Our target is a zinc ribbon domain-containing protein from Aminobacterium.

Target sequence, possibly a single domain: MKKVCQNCGMPLEDPSLLGSERNGSLSHDYCIYCYRNGAFEQPRITIDEMIEKCIPFMVAEGFDKEKARQMLSEFLPRLHRWRSH

Starting antibody Fv, numbered sequentially along its heavy (H:) and light (L:) chains: VH: DVQLQESGPSLVKPSQTLSLTCSVTGDPDKENQWSWIRKFPGNRLEYMGYVSKRGIRIYNPSLKSRISITRDTSKNQYYLDLNSVTTEDTATYYCANNGKGYWGQGTLVTVSA VL: DIVLTQSPATLSVTPGNSVSLSCRASQSDEYILHWYQQKSHESPRLLIKYSDTYGSGIPSRFRGRGRGTRFRLSINSVETEDFGMYFCQQYYWFKKTFGGGTKLEIK

Here is the predicted structure of the unmutated complex.
Amino acid sequence: MKKVCQNCGMPLEDPSLLGSERNGSLSHDYCIYCYRNGAFEQPRITIDEMIEKCIPFMVAEGFDKEKARQMLSEFLPRLHRWRSH
Amino acid sequence: DVQLQESGPSLVKPSQTLSLTCSVTGDPDKENQWSWIRKFPGNRLEYMGYVSKRGIRIYNPSLKSRISITRDTSKNQYYLDLNSVTTEDTATYYCANNGKGYWGQGTLVTVSA
Amino acid sequence: DIVLTQSPATLSVTPGNSVSLSCRASQSDEYILHWYQQKSHESPRLLIKYSDTYGSGIPSRFRGRGRGTRFRLSINSVETEDFGMYFCQQYYWFKKTFGGGTKLEIK
Repeated sequence: MKKVCQNCGMPLEDPSLLGSERNGSLSHDYCIYCYRNGAFEQPRITIDEMIEKCIPFMVAEGFDKEKARQMLSEFLPRLHRWRSH
Repeated sequence: DVQLQESGPSLVKPSQTLSLTCSVTGDPDKENQWSWIRKFPGNRLEYMGYVSKRGIRIYNPSLKSRISITRDTSKNQYYLDLNSVTTEDTATYYCANNGKGYWGQGTLVTVSA
Repeated sequence: DIVLTQSPATLSVTPGNSVSLSCRASQSDEYILHWYQQKSHESPRLLIKYSDTYGSGIPSRFRGRGRGTRFRLSINSVETEDFGMYFCQQYYWFKKTFGGGTKLEIK
């Protein structure tokens, strides 16, 4: 599903939330919080650190903390940023 | 304990904007996000959307051009605006965090000429 | 987008008998499914979360099962307080979708 940020999983239905490429055009893959001017805002963050950053948002949505961690551990590796290739 | 109260008009005319408020008490963390869900007369439920704590608006695509959900964090209030209503928008409207089992009592809104 | 199909639409049962309610997802990789009960004039009540985990205060006669696209809610020895609407709900990539519901009514 292509409607989420490929770094953090945030929904990208609002164009104002899209990140930017070096030439100023909008990113279709990454959100403004993750990616600006063609570069990641946190280029050295690990996937485990990204999982921990995402947990509070899932808990706010109603998930138990450990279930949120489990789901993010299955979900984030599917995103382009984190794929093992 | 968390308590949710929906408020707003019970009757709205077609083509007008339906505006509702959800007032939340007993949420000391203010870490919960509150969604709008509606139940139609045929008992069908529809998830409408929410606004995240970073201000990101997550809407059901079927409503995308008509819906606006906003919040006032200092008042712990959440607002639903649904534009250009028709009789098909007649429903009981809830604010909820349904994953945690928190639901308001619901408010019936009838759209009628 | 995800469609949840619940069947049957209405299920008539004599108290004391057991029933099984079906929820089918349109895509095969959906796993996160909740079940809600809504009685007349009440807000929905969370029965089962994550396919098989009890909500708060839920009697053991309710049981959730499922994987892939097929999920079931079982009620062993239906009690008179169990009549009402039952909804499944699925989370998929931050989208939340409800099924059409099953009405459980007295036979």

Every structure and outcome here is a computed prediction, untested by experiment.

## Trial 1: Heavy position 98

We begin in CDR-H3 with H:N98G. H:Asn98 has no lasting contact with the target.

The variant scores level with the starting design, which remains the incumbent. Glycine makes no steady contact either, so this side chain seems to contribute little.

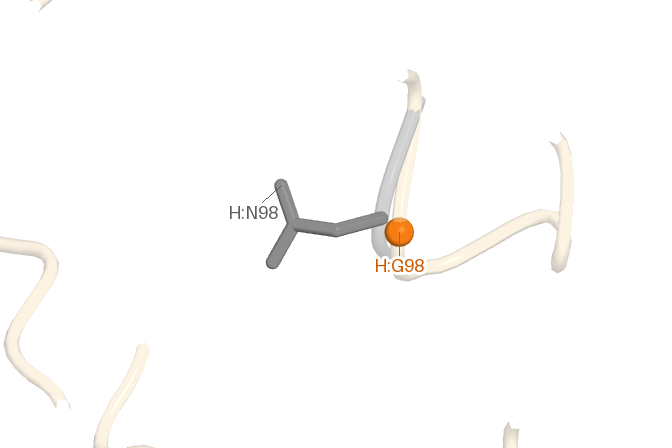
H:N98G, with no target residue near enough to draw; close-ups show old side chains in gray, new ones in orange and target residues in blue. Each close-up shows one of several predicted models, with close polar atoms joined by dashes; only those that persist from model to model count as bonds in the text.

## Trial 2: Heavy position 33

Next comes H:Q33A, in CDR-H1. H:Gln33 rests against the target's Ala60, and their backbones share a hydrogen bond.

This substitution is predicted to boost binding, and the variant becomes the incumbent. Alanine keeps both interactions and also reaches the target's Glu61. A backbone hydrogen bond needs no long side chain, and a methyl group probably fits this close approach more easily.

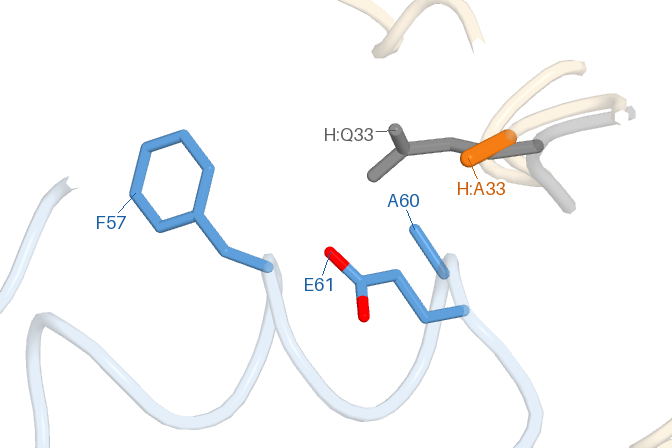
H:Q33A, shown with target Phe57, Ala60 and Glu61.

## Trial 3: Three loops

Now consider H:A33V/L:E30Q/L:Y50N. H:Ala33 holds the contacts we just saw. L:Glu30 forms a salt bridge with the target's Arg78, but also lies near the like charge of its Glu74. L:Tyr50 lies against target Asp64 and Lys67, hydrogen bonding to both the side chain and backbone of Asp64.

The combination scores far below the incumbent. No reliable pose emerges, so we have no new contacts to inspect. Valine might crowd the backbone bond, glutamine gives up a charge, and asparagine lacks tyrosine's reach, but we cannot separate these effects.

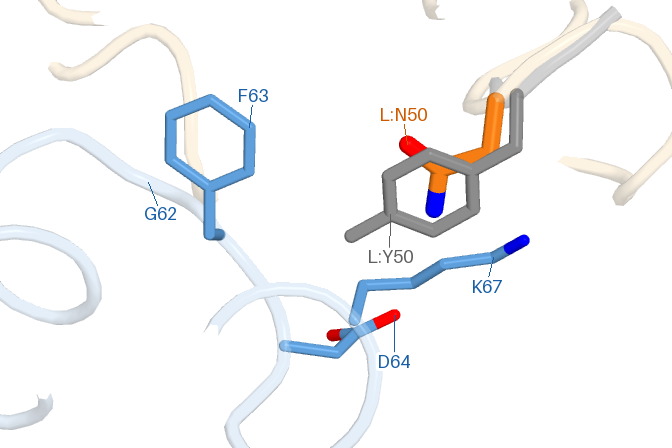
L:Y50N, overlaid on the earlier design's pose, with target Gly62, Phe63, Asp64 and Lys67.

## Trial 4: Heavy position 58

In CDR-H2, H:I58R replaces an isoleucine that sits against the target's Pro11.

The prediction is diminished binding. Arginine forms a salt bridge with target Glu61, but the pose shifts. H:Ala33 loses its backbone bond to target Ala60, H:Ile56 moves from target Met10 to Phe57, and H:Arg54 from target Phe57 to Pro56. The new charge pair apparently cannot repay the loss of the original seating.

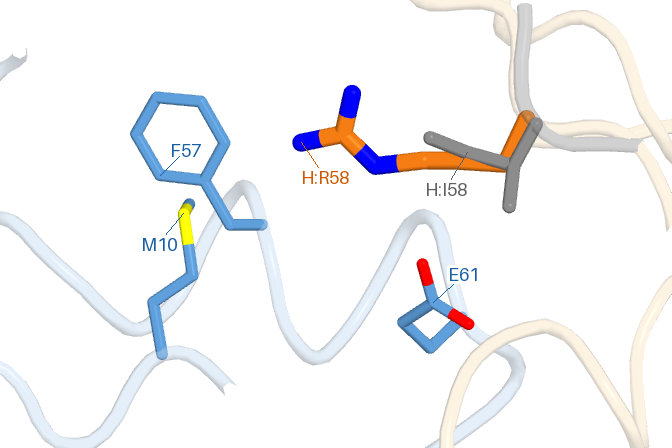
H:I58R, with the old binder overlaid on the new pose, beside target Met10, Phe57 and Glu61.

## Trial 5: Around the rim

Take H:N32V/H:R54A/L:F94Q. H:Asn32 only grazes the target's Ala60, H:Arg54 leans on its Phe57, and L:Phe94 covers its Val4 and Pro11.

The score is essentially unchanged, and we keep the incumbent. Valine still grazes target Ala60, alanine still meets Phe57, and glutamine retains Pro11 but not Val4. L:Tyr91 adds contact with target Glu61. These positions look tolerant, although gains and losses could be cancelling.

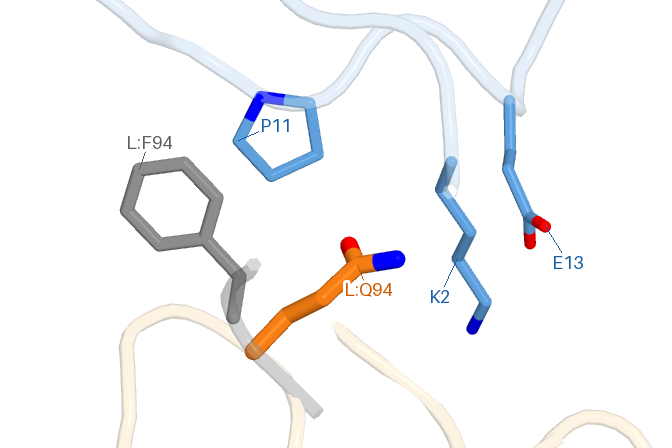
L:F94Q, with the old binder overlaid on the new pose, beside target Lys2, Pro11 and Glu13.

## Trial 6: Arginine at heavy position 99

We return to CDR-H3 for H:G99R. H:Gly99 just brushes the target's Gly62.

This variant scores far below the incumbent and yields no trustworthy pose. Two facing glycines let backbones approach closely, so there may be no room for a long, charged side chain.

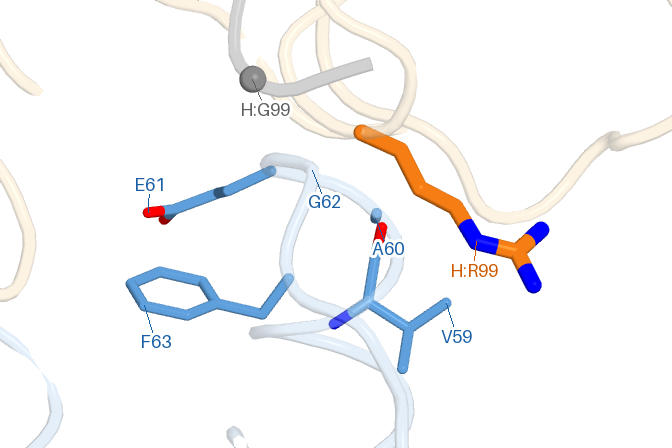
H:G99R, overlaid on the earlier design's pose, with target Val59, Ala60, Glu61, Gly62 and Phe63.

## Trial 7: Alanine at heavy position 99

H:G99A adds only a methyl group to that same glycine opposite target Gly62.

It scores below the incumbent, though less severely than arginine, and its pose is again uncertain. Since even a methyl is costly, the loop may depend on a backbone shape that glycine adopts most easily.

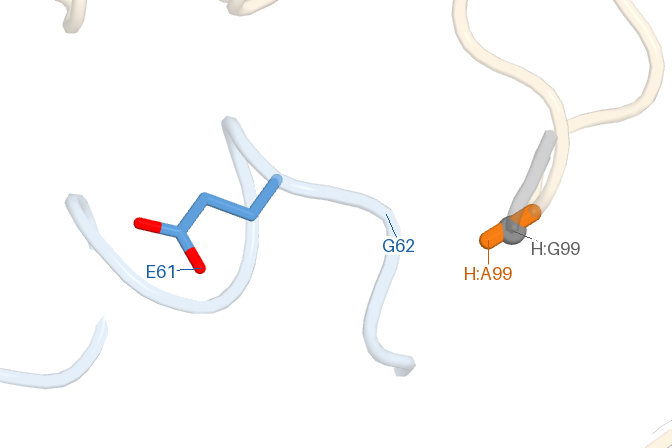
H:G99A, shown with target Glu61 and Gly62.

## Trial 8: Threonine at heavy position 99

With H:G99T, a branched, polar side chain replaces the glycine and its light touch on target Gly62.

Predicted binding diminishes. Threonine does settle against target Gly62, and H:Ile56 picks up target Phe57, so these contacts do not explain the loss. A side chain can evidently fit, which makes a preference for glycine's flexibility more plausible than crowding alone.

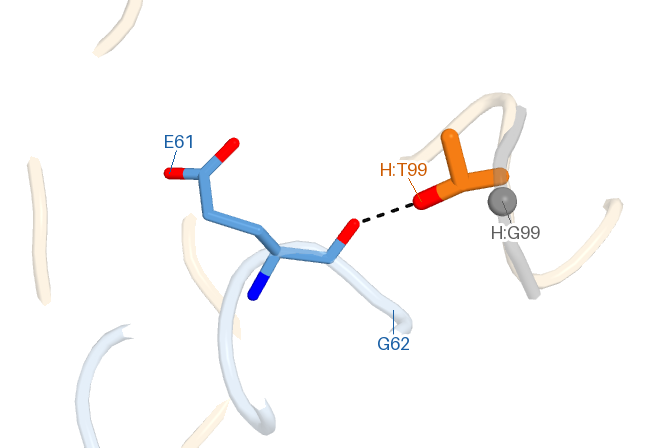
H:G99T, shown with target Glu61 and Gly62.

## Trial 9: Light positions 91, 93 and 95

Moving to CDR-L3, we have L:Y91T/L:W93V/L:K95L. L:Tyr91 meets the target's Phe63 and L:Trp93 its Phe75, while L:Lys95 has no regular partner.

Together they score below the incumbent. Threonine still touches target Phe63, valine reaches Met58 as well as Phe75, and leucine stays unengaged. Neighboring binder residues even gain contacts with target Phe57 and Phe75. Small side chains may cover these phenylalanines less well than rings do, but no single substitution can be blamed.

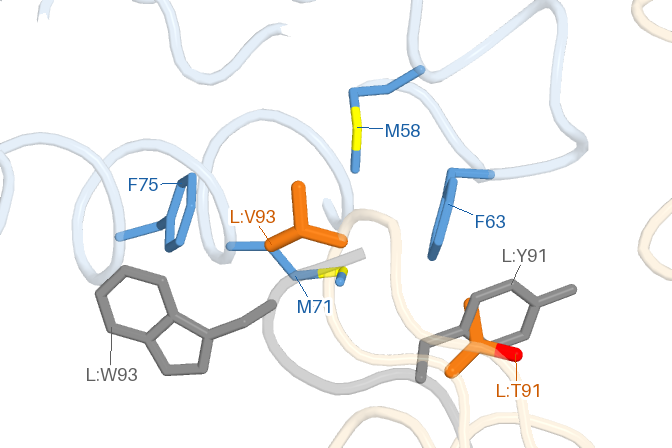
L:Y91T/L:W93V, with the old binder overlaid on the new pose, beside target Met58, Phe63, Met71 and Phe75.

## Trial 10: A glycine and two charges

Here is H:G99S/L:E30R/L:K49Q. H:Gly99 borders target Gly62, and L:Glu30 pairs with target Arg78 near Glu74. L:Lys49, a framework residue, forms a salt bridge with target Asp64.

The set is predicted to diminish binding. Serine contacts target Gly62, arginine lies on Phe75, and glutamine has no steady partner. CDR-L3 gains contacts along target Gly9 to Pro11, but L:Tyr50 loses a hydrogen bond to target Asp64, and heavy-chain packing on target Ala60 and Met10 recedes. Removing two salt bridges and the sensitive glycine offers several possible causes.

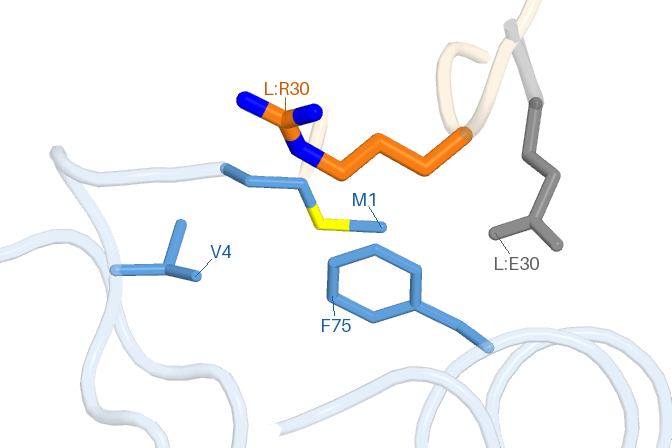
L:E30R, with the old binder overlaid on the new pose, beside target Met1, Val4 and Phe75.

## Trial 11: Light positions 30, 93 and 94

Now we try L:E30L/L:W93R/L:F94P. L:Glu30 sits by the target's Glu74 and Arg78, L:Trp93 on its Phe75, and L:Phe94 on its Val4 and Pro11.

The result falls far below the incumbent, with no dependable pose. Arginine puts a charge where tryptophan covered a hydrophobic patch, which could be costly. However, leucine also removes a salt bridge and proline constrains the loop, so the cause remains open.

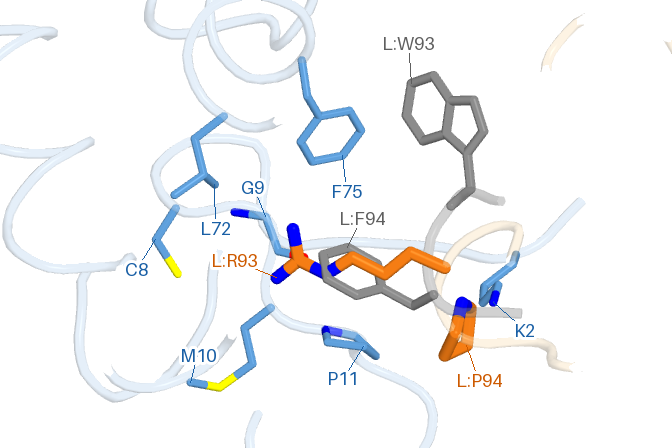
L:W93R/L:F94P, overlaid on the earlier design's pose, with target residues including Lys2, Met10, Pro11, Leu72 and Phe75.

## Trial 12: Valine at heavy position 58

H:I58V trims one carbon from the isoleucine resting on target Pro11.

The variant scores below the incumbent. Valine loses target Pro11 and only skims Glu61. The pose shifts much as it did with arginine, again breaking the backbone bond between H:Ala33 and target Ala60. Two very different replacements give the same pattern, suggesting that isoleucine's fit against the proline keeps the heavy chain in register.

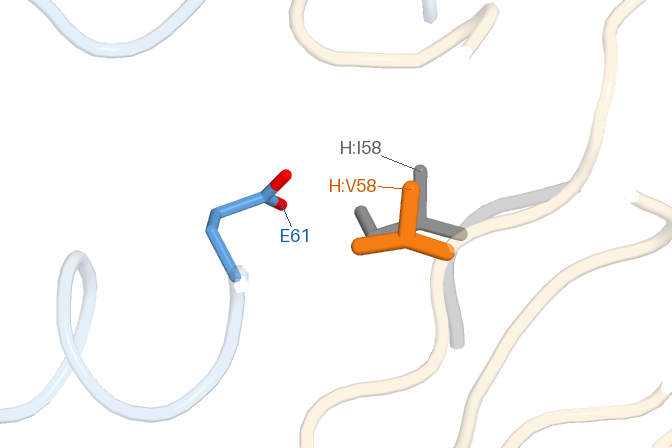
H:I58V, with the old binder overlaid on the new pose, beside target Glu61.

## Trial 13: Light positions 92, 94 and 95

Back in CDR-L3, consider L:Y92F/L:F94M/L:K95P. In the incumbent, neither L:Tyr92 nor L:Lys95 holds a steady contact, while L:Phe94 covers target Val4 and Pro11.

This trio is predicted to boost binding and becomes our incumbent. L:Phe92 now nestles against target Met71 and Phe75, methionine lightly touches Lys2 and Pro11, and proline makes no lasting contact. Elsewhere, H:Lys53 gains target Pro56, H:Pro61 gains Glu13, and L:Trp93 gains Lys2. Losing the hydroxyl may let the ring enter a hydrophobic patch, and proline may steady the loop, but the credit belongs to the group.

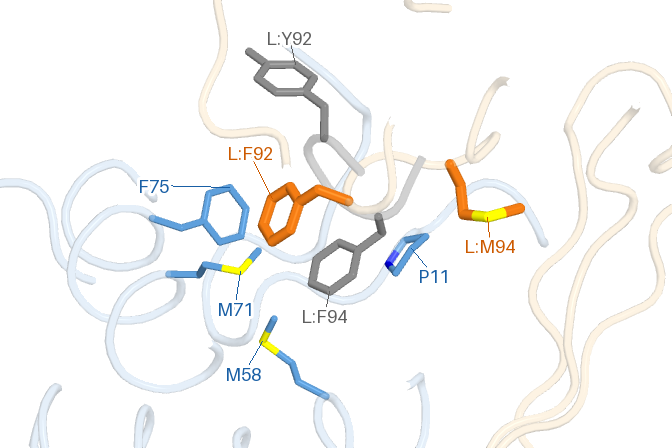
L:Y92F/L:F94M, with the old binder overlaid on the new pose, beside target Pro11, Met58, Met71 and Phe75.

## Trial 14: Across the heavy-chain loops

Next is H:E31R/H:K53Y/H:N97G. H:Glu31 grazes the target's Ala60, H:Lys53 lies across its Pro56, Phe57 and Ala60, and H:Asn97 hydrogen bonds to the Ala60 backbone.

The variant scores far below the incumbent. Arginine only skims target Pro56, Val59 and Ala60, tyrosine keeps just Ala60, and glycine loses the hydrogen bond. H:Ala33, H:Ile56 and H:Pro61 each lose a contact too. New interactions at the edge, including a salt bridge from H:Lys64 to target Asp14, seem unable to offset a looser hold on this helix.

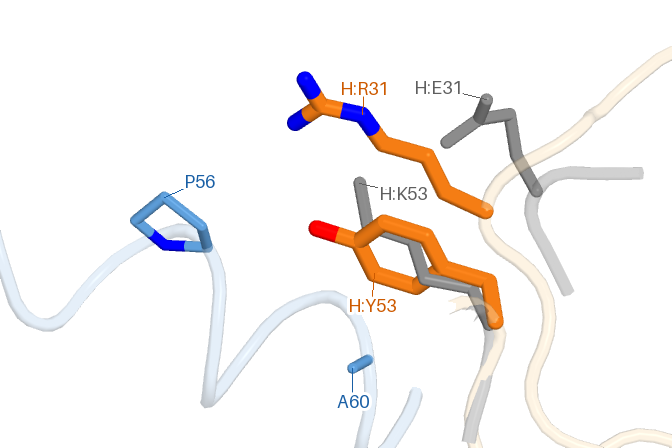
H:E31R/H:K53Y, with the old binder overlaid on the new pose, beside target Pro56 and Ala60.

## Trial 15: Light positions 30, 32 and 94

We turn to L:E30L/L:I32V/L:M94P. L:Glu30 packs and pairs with target Arg78, L:Ile32 sits on target Phe63 and Met71, and L:Met94 brushes target Lys2 and Pro11.

The combination scores above the incumbent and replaces it. Leucine lies against target Glu74 and Phe75, while valine and proline keep their predecessors' partners. H:Pro61 lets go of target Glu13, and L:Trp93 of Lys2. Leucine plausibly extends the hydrophobic contact and removes an acid near target Glu74, while L:Asp29 pairs with target Arg78 in this design.

Notice that the same leucine and proline appeared in trial 11. That casts suspicion on L:W93R, although the surrounding sequence also differs.

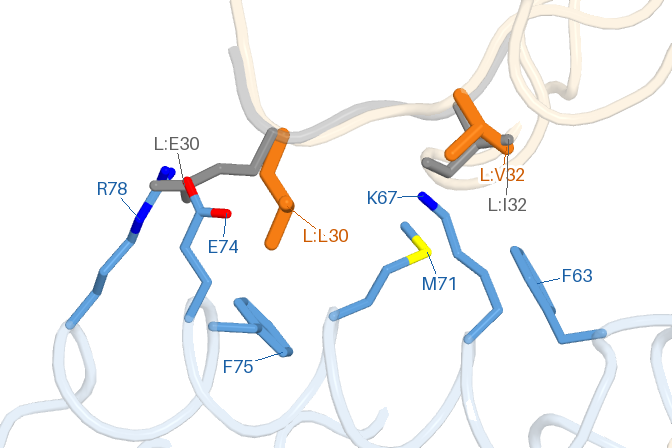
L:E30L/L:I32V, shown with target Phe63, Lys67, Met71, Glu74, Phe75 and Arg78.

## What the target asks of a binder

This design is the best overall. It scores far above the start, has a confidently predicted interface, and carries H:Q33A/L:E30L/L:I32V/L:Y92F/L:F94P/L:K95P.

Final sequence: VH: DVQLQESGPSLVKPSQTLSLTCSVTGDPDKENAWSWIRKFPGNRLEYMGYVSKRGIRIYNPSLKSRISITRDTSKNQYYLDLNSVTTEDTATYYCANNGKGYWGQGTLVTVSA VL: DIVLTQSPATLSVTPGNSVSLSCRASQSDLYVLHWYQQKSHESPRLLIKYSDTYGSGIPSRFRGRGRGTRFRLSINSVETEDFGMYFCQQYFWPPKTFGGGTKLEIK

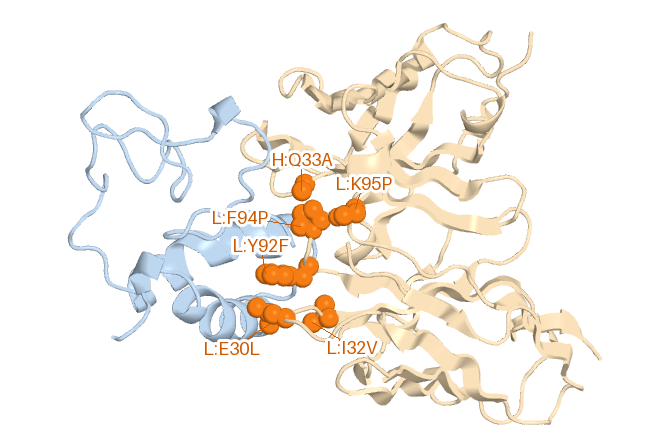
The final complex, with the target pale blue, the binder pale orange and side chains that differ from the start as orange spheres.

The predictions favor a close fit around target Val59 to Gly62. That means a small H:Ala33, glycine at H:99, and hydrogen bonds to the target backbone from H:Ala33, H:Asn97 and H:Lys100. Alongside, H:Lys53 covers target Pro56 and Phe57, while hydrophobic H:Ile56 and H:Ile58 meet target Met10 and Pro11.

On the light chain, they favor nonpolar and aromatic cover for target Met58, Phe63, Met71 and Phe75, supplied by L:Leu30, L:Val32, L:Tyr91, L:Phe92 and L:Trp93. The target's charges find matching partners: Glu61 with L:Lys96 and H:Tyr50, Asp64 with L:Lys49 and L:Tyr50, and Arg78 with L:Asp29. Most of these roles are inferred from modelled contacts and grouped substitutions, and H:98 and L:94 appear more forgiving.

The clearest things to avoid are adding a side chain at H:99 and shortening or charging H:Ile58. More tentatively, the predictions disfavor replacing the rings at L:50, L:91 and L:93 with small or charged residues, and trading the hydrogen bonds at target Ala60 for new contacts elsewhere.